Client: My target is a DUF2283 domain-containing protein from Methanococcoides: MSGRKGNRESGEHDYDSLNDTFYTYINGRKYNSSLILGDIILDLNEDNELVGFEILDASKRFGISKHELLTPIELVYDISISNGKLIVSLKLTVMKRNHPLARSISVTGANDMNLSPSSSTFALA

My starting nanobody, numbered sequentially along the chain, is: DVQLQASGGGSVQAGGSLRLSCVASQNLDSFPRMGWYRQVPGSQRERVALISKDDSIYAGSVEGRFTISRDNAKNSIYLQMNNLKPEDSAVYYCRANIGRYYWGQGTQVTVSS

The two are predicted to dock like this:
């Protein structure tokens, strides 16, 4: 069982450098539905908890080169609700020349799926 | 392990139509997304269309001409390609993602002037 304080989950990831798509998936959670927020797609289970997400045009969205996206270290996500609006923030850390490089993106949208606030860290390396 | 089998490619004159099929080895509801990509030799693969249970996304170059669809009874997705242009000539690949990306073998589409 993953610990609760400082949540850090073992995640799978795949980066398709030819198509510039970055995909993450939380082990042990079963997919049910998706919520599309522009170039960021949230994958949810039956309880509307996050099981993964996909970022289209990932190098452009993060401002990170395709080469750097081949060596991800971790991804921190934060899902919050403010005035009924869903706010999704992602911080991706990659390894660049033996130094970590982190970049953050966020997107807002309607909370059509009634998501609850949550945050966690995916260990990618 | 996920297996994807693409078919339906062929040769057609410009303005014609083709329908591509991709059969998956398991129920489509288990995949967050499936889609079609295409590649011209010497170029990178490009996204053509993606489909989830509830939504579809198209590249701007094919919007209005191509339609992606799914048939859960046949574990298949389709790409209906209408008003084909020589620029649509490519090897078309289907892709699915669950835990990671899985690719089918390509099917050749050739559109002549």
């Amino acid at each position: 069982m993953s610990g609760r304080k400082g949540n850090r989950e073992s995640g799978e990831h795949d980066y398709d450098s030819l198509n510039d798509t970055f995909y993450t998936y939380i082990n042990g959670r079963k997919y049910n539905s998706s919520l599309i927020l522009g170039d960021i797609i949230l994958d949810l289970n039956e309880d509307n908890e996050l099981v993964g997400f996909e970022i289209l045009d990932a190098s452009k969205r993060f401002g990170i080169s395709k080469h750097e996206l081949l060596t991800p270290i971790e991804l921190v996500y934060d899902i919050s609700i403010s005035n009924g609006k869903l706010i999704v923030s992602l911080k991706l850390t990659v390894m660049k020349r033996n130094h970590p490089l982190a970049r953050s993106i966020s997107v807002t949208g309607a909370n059509d799926m009634n998501l609850s606030p949550s945050s966690s860290t995916f260990a990618l390396a | 392990d996920v297996q994807l089998q693409a078919s339906g490619g062929g040769s057609v004159q410009a303005g014609g139509s083709l329908r591509l099929s991709c059969v998956a080895s398991q129920n489509l509801d288990s995949f967050p997304r499936m889609g079609w990509y295409r590649q011209v030799p010497g170029s990178q693969r490009e996204r053509v269309a993606l489909i989830s249970k509830d939504d579809s996304i198209y590249a701007g170059s094919v919007e209005g001409r191509f339609t992606i669809s799914r048939d859960n009874a046949k574990n298949s997705i389709y790409l209906q390609m209408n008003n084909l242009k020589p620029e649509d000539s490519a090897v078309y690949y289907c892709r699915a993602n669950i835990g990671r990306y899985y690719w089918g073998q390509g099917t050749q589409v050739t559109v002549s002037s």

Consultant: All the structures and outcomes here are computed, and none has been tested experimentally.

Client: Which way do P32I and R33H shift predicted affinity?

Consultant: Downward. In the binder's CDR1, P32 rests against target Y31 and D43, while R33 lies on I41 and forms salt bridges with D43 and E54. The variant has no reliable pose. Shorter, mostly neutral histidine probably serves those acids poorly, though either edit could be responsible.

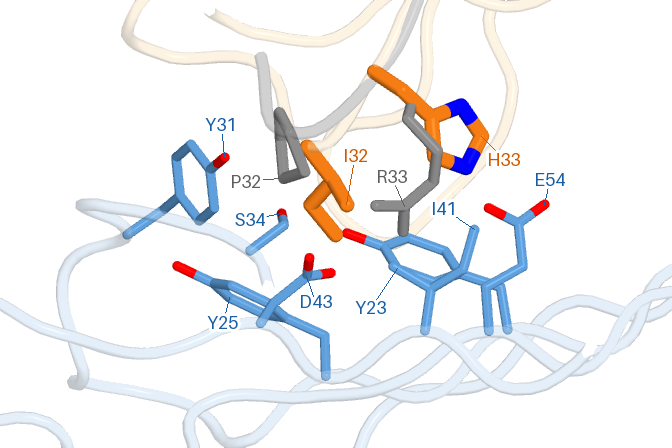
R33H and P32I overlaid on the earlier pose near target Y31, D43 and E54, with old side chains gray, new ones orange and target residues blue. Only one of the repeated predictions is pictured each time, with dashes for its possible hydrogen bonds; only those that persist from model to model count as bonds in the text.

Client: Is predicted binding stronger or weaker with S30E and Y101L?

Consultant: Weaker. Binder S30 has no consistent partner, but Y101 in CDR3 covers target D14, D16, T21, Y23 and E54, hydrogen-bonding to T21 and E54 and, through its backbone, to D14. The model cannot place the variant with confidence. Leucine may be too small for that patch.

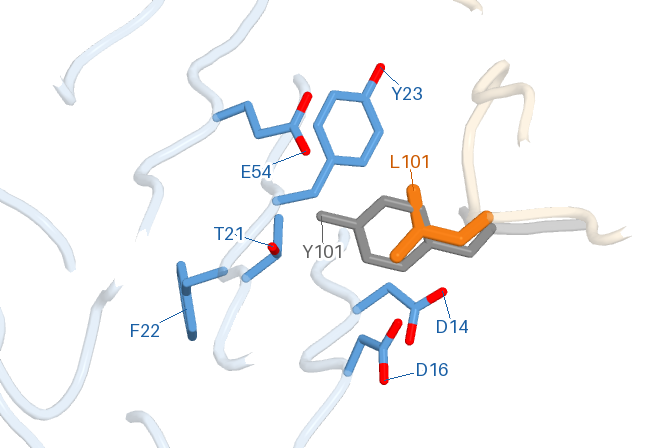
Y101L beside target D14, D16, T21, Y23 and E54.

Client: What consequence do L50V and Y101S have?

Consultant: Predicted binding weakens, again without a dependable pose. Binder L50 in CDR2 only grazes target L56, so I suspect the loss of the broad ring at 101, which serine cannot replace.

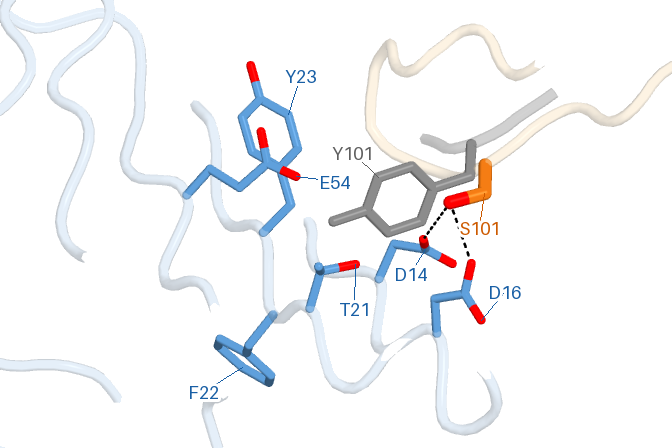
Y101S with target D14, D16, T21 and Y23.

Client: How would you rate L50H with Y101N?

Consultant: Strongly negative for predicted affinity. No convincing pose emerges. Asparagine can hydrogen-bond but offers little of tyrosine's surface, and histidine puts a polar group near target L56. Either could hurt.

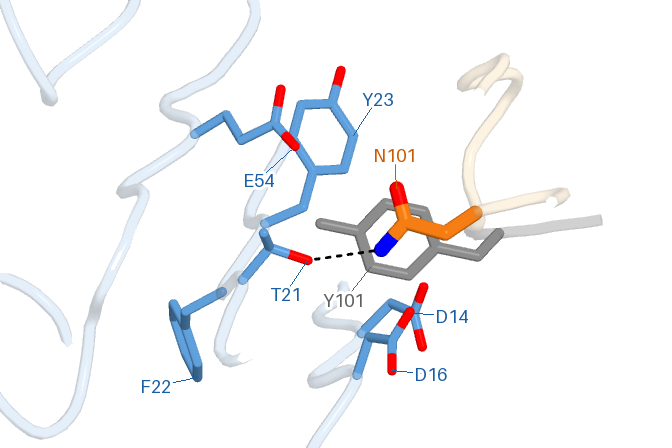
Y101N near target D14, D16, T21 and Y23.

Client: Characterise the effect of G99N and Y101R.

Consultant: Neutral: predicted binding is about the same, so the incumbent stays. Binder R101 trades the tyrosine's hydrogen bonds for salt bridges with target D14 and D16. N99 lies against target Y25, which glycine only brushes, and adds a backbone hydrogen bond. Binder R95 loses its salt bridge to target E54, among other losses, so the changes may cancel.

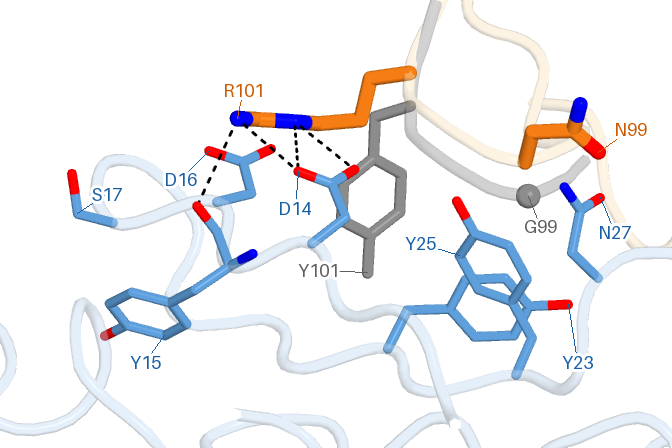
Y101R and G99N with target D14, D16 and Y25.

Client: Where do D29Q and R95P move affinity?

Consultant: In neither direction, by prediction, and neither is kept. Binder position 29 skims target Y31 either way. Proline at 95 in CDR3 gives up a hydrogen bond to target T21 and the salt bridge to E54, and some other contacts fade. The contacts don't explain why this costs so little.

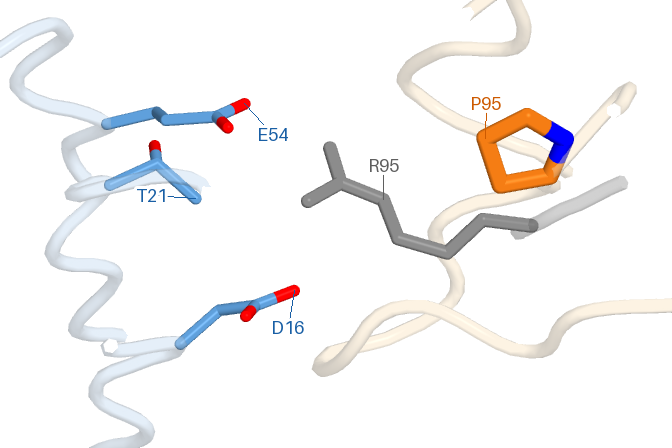
R95P near target D16, T21 and E54.

Client: Stronger or weaker with S56A and G99R?

Consultant: Stronger, the model predicts, and this becomes the incumbent. Binder position 56 has no consistent contact before or after. R99 reaches target E12 and Y25, which glycine hardly meets. That added surface is the likelier cause, although the edits come together.

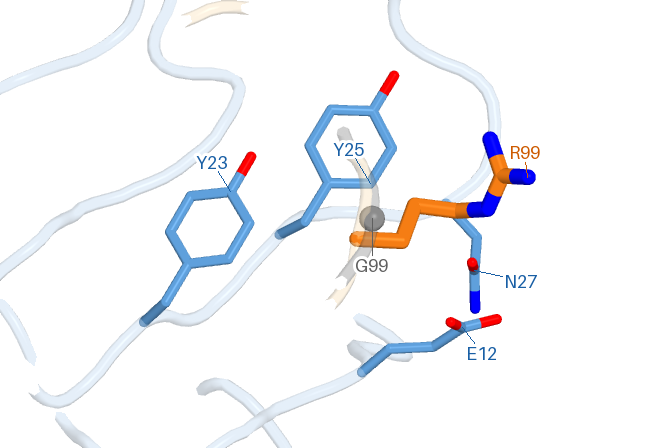
G99R beside target E12, Y23 and Y25.

Client: What follows from R33D and R99K?

Consultant: Predicted binding becomes much weaker, with no trustworthy pose. Binder R33 pairs with target D43 and E54 and hydrogen-bonds to S34, so aspartate there would probably be repelled. K99 retains the charge of the arginine lying against target E12 and Y25, and seems the milder edit.

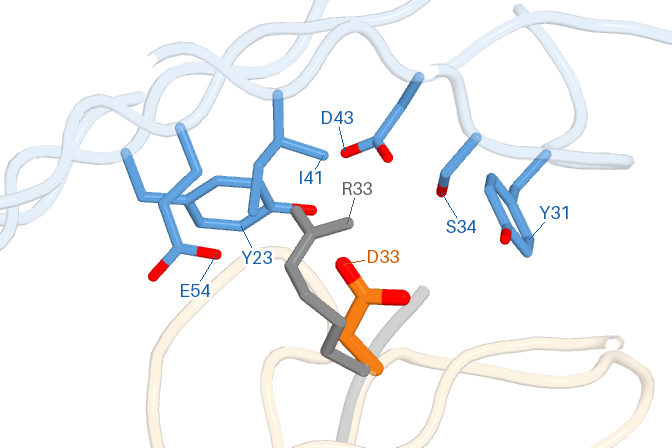
R33D overlaid on the earlier pose near target S34, D43 and E54.

Client: Are R33T and I98K positive, negative or null?

Consultant: Negative for predicted affinity. Binder T33 still touches target I41 and hydrogen-bonds to E54, but the salt bridges and the bond to S34 vanish, and binder R99 leaves target E12. Position 98 only skirts target Y23 with either residue, pointing to the lost arginine as the likely cost.

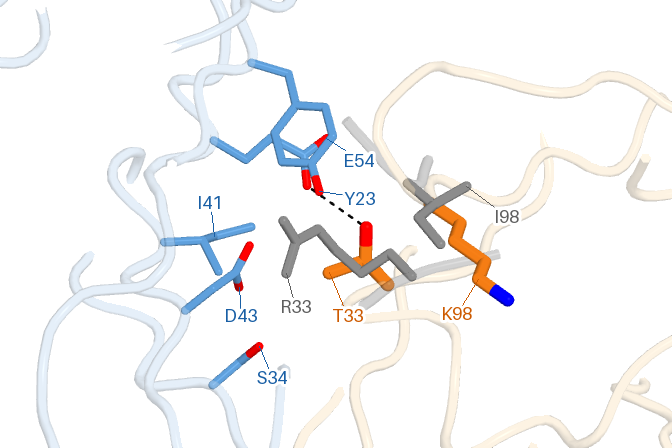
R33T and I98K with target Y23, I41, D43 and E54.

Client: How do you characterise N97L with Y101F?

Consultant: Highly favourable: predicted binding improves greatly, and both edits enter the incumbent. Binder L97 sits against target Y23, as asparagine does, but offers the ring a nonpolar partner. F101 keeps the backbone bond to target D14 and still covers D14, D16, T21 and Y23, while shedding the hydroxyl's hydrogen bonds. Binder R95 loses polar contacts with target D16 and T21. I infer that hydrophobic packing around Y23 outweighs these losses.

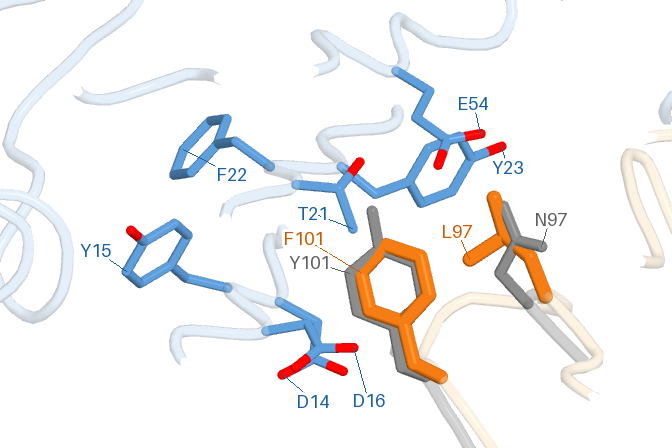
Y101F and N97L with target D14, D16, T21 and Y23.

Client: In which direction do R95K and L97M take affinity?

Consultant: Sharply downward, in the prediction. Binder K95 pairs with target D16, whereas arginine pairs with E54. M97 still meets target Y23, but flexible methionine may fit less snugly than leucine. The earlier tolerance of proline at 95 makes me suspect 97, without settling it.

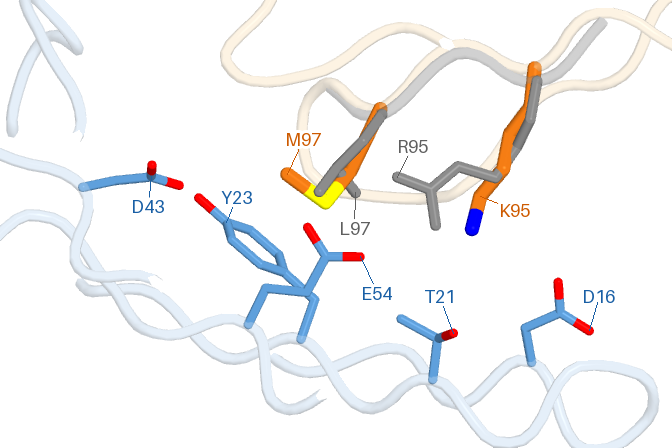
L97M and R95K near target D16, Y23 and E54.

Client: Is the variant with K53M and I57F stronger or weaker?

Consultant: Much weaker, as modelled. In the binder's CDR2, K53 hydrogen-bonds to the backbone of target N32, which methionine's side chain cannot do; it settles against Y31 instead. F57 loses isoleucine's contact with target I36, and binder L50 parts from target L56. This edge may need a compact aliphatic fit.

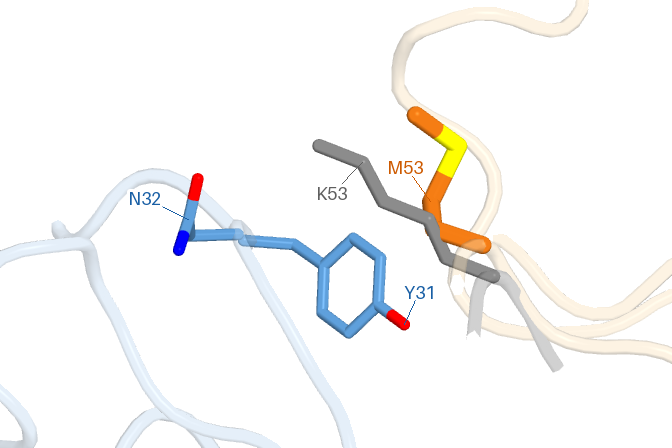
K53M beside target Y31 and N32.

Client: What do F31I and I98K do to binding?

Consultant: It is predicted to strengthen, making this the incumbent. Binder position 31 only brushes target Y31 either way, and 98 has no lasting contact. Binder L97 gains contact with target E54, while P32 loses D43. The loops may settle differently, but direct contacts don't explain the gain.

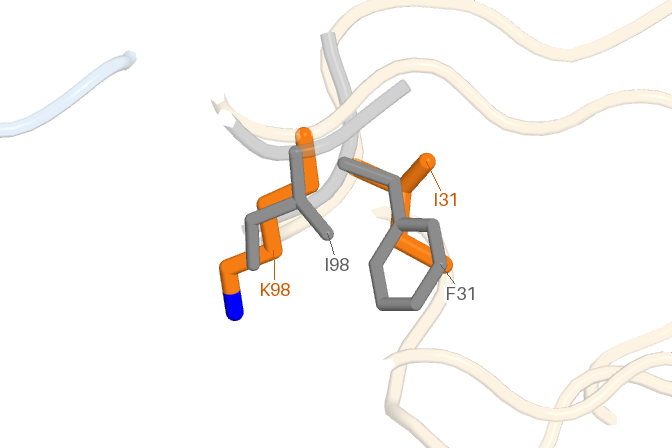
F31I and I98K, with no target residue close enough to draw.

Client: What is your rating for L97N with R99G?

Consultant: Strongly negative for predicted affinity. Binder N97 stays on target Y23 and hydrogen-bonds to E54, but lacks leucine's nonpolar surface. G99 gives up the packing against target Y25. The binder's framework also loses contacts, R47 with target D57 and W103 with N19, suggesting wider loosening.

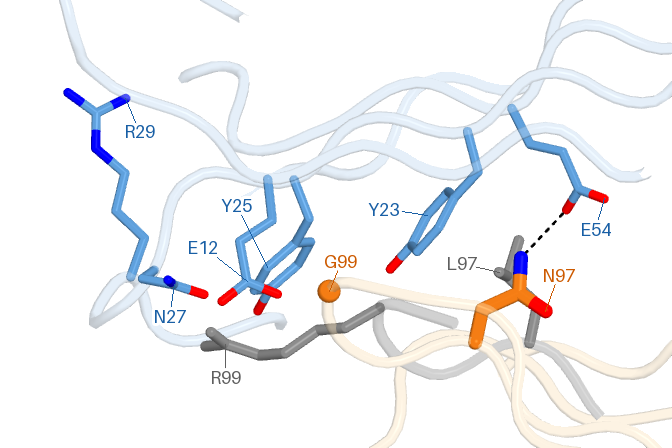
R99G and L97N with target Y23, Y25 and E54.

Client: How would you describe the effect of L97N with R99Y?

Consultant: Very unfavourable: predicted binding suffers badly. Binder Y99 keeps arginine's contact with target Y25 and adds N27, while N97 again bonds to E54. Hydrogen bonds appear to target Y31 and S34, but contacts with L56 and D57 go. A large residue at 99 does not rescue the variant, so suspicion falls on losing leucine.

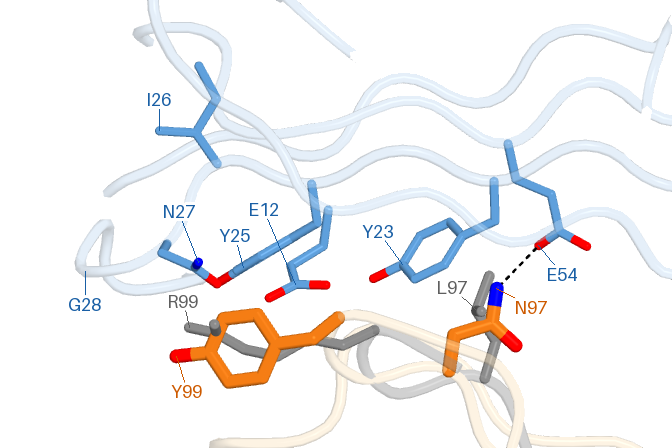
R99Y and L97N near target Y23, Y25, N27 and E54.

Client: Which way does affinity go with A56T and L97N?

Consultant: Steeply downward, the model suggests. Binder T56 loses only a glancing touch on target I36. N97 bonds to target E54 once more, and contacts with N19, L56 and D57 disappear. With R99 intact, this is the clearest hint that the hydrogen bond cannot replace leucine's packing.

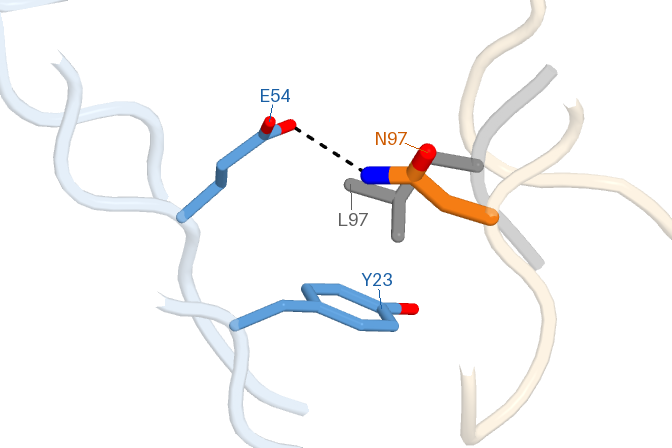
L97N with target Y23 and E54.

Client: Stronger or weaker for R33Y with L50F?

Consultant: Far weaker by prediction, and the pose is uncertain. Tyrosine cannot reproduce binder R33's salt bridges to target D43 and E54. Phenylalanine may also crowd the spot where binder L50 now nestles against target L56.

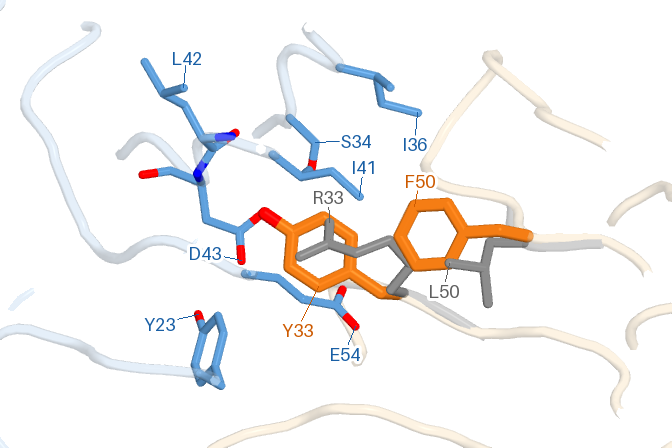
R33Y and L50F overlaid on the earlier pose near target I36, I41, D43 and E54.

Client: What is the consequence of S52D and R99N?

Consultant: Predicted binding becomes much weaker. Binder position 52 still only grazes target Y31, S34 and I36, and N99 still lies on Y25, so the contacts don't explain it. Adding an acid and removing a base may be unwelcome against this acidic face.

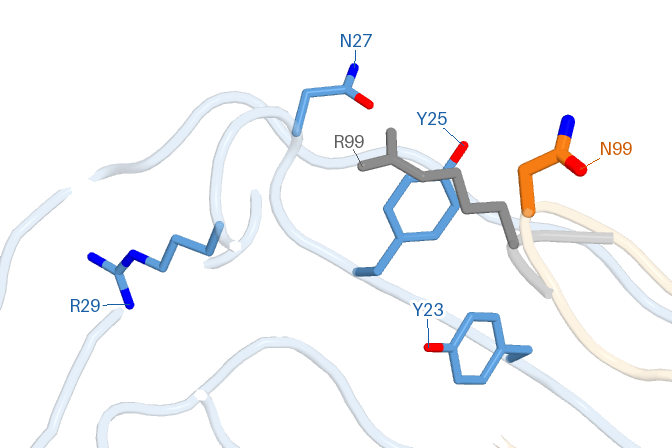
R99N near target Y23, Y25, N27 and R29.

Client: How do I57N and F101H rate?

Consultant: Strongly negative for predicted affinity. Binder N57 only skims target I36, where isoleucine fits closely. H101 stays on target D14 and D16 and adds a hydrogen bond to D14, but leaves T21 and Y23. Both edits sacrifice nonpolar packing, which probably accounts for the drop.

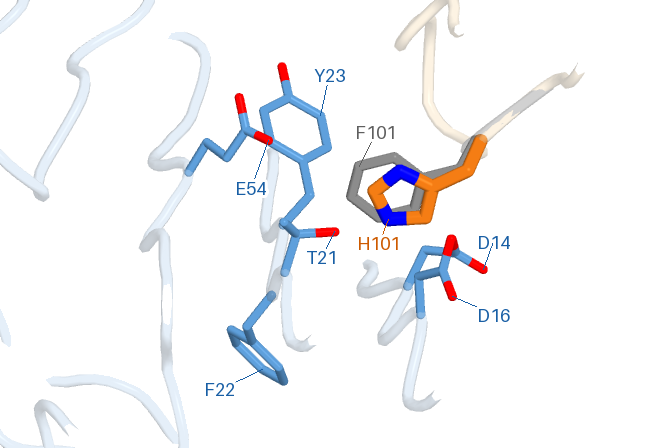
F101H with target D14, D16, T21 and Y23.

Client: Which design is best overall?

Consultant: The incumbent, carrying F31I, S56A, N97L, I98K, G99R and Y101F. It has a confidently modelled interface and is predicted to bind far better than the start: DVQLQASGGGSVQAGGSLRLSCVASQNLDSIPRMGWYRQVPGSQRERVALISKDDAIYAGSVEGRFTISRDNAKNSIYLQMNNLKPEDSAVYYCRALKRRFYWGQGTQVTVSS

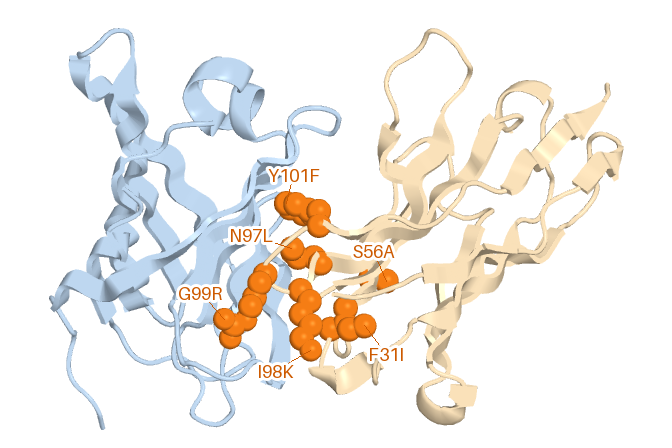
The final complex, with the target pale blue, the binder pale orange and side chains that differ from the start as orange spheres.

Client: What does this target want from a binder?

Consultant: The predictions favour hydrophobic packing around target Y23, flanked by positive charge. In CDR3, that means leucine at binder 97 and phenylalanine at 101, spanning target D14, D16, T21 and Y23, with arginine at 99 against Y25. In CDR1, they favour R33 facing target D43 and E54. R95 also pairs with target E54, but looks dispensable in the starting design.

Around that core, they favour keeping binder L50 on target L56, I57 on I36, and K53 bonded to the backbone of N32. Framework R47 pairs with target D57, while binder Y37, R45 and W103 meet N19.

Because the edits come in pairs, these preferences are inferences. The predictions argue against replacing R33, putting asparagine at 97 or a small residue at 101, and trading nonpolar packing for an extra hydrogen bond.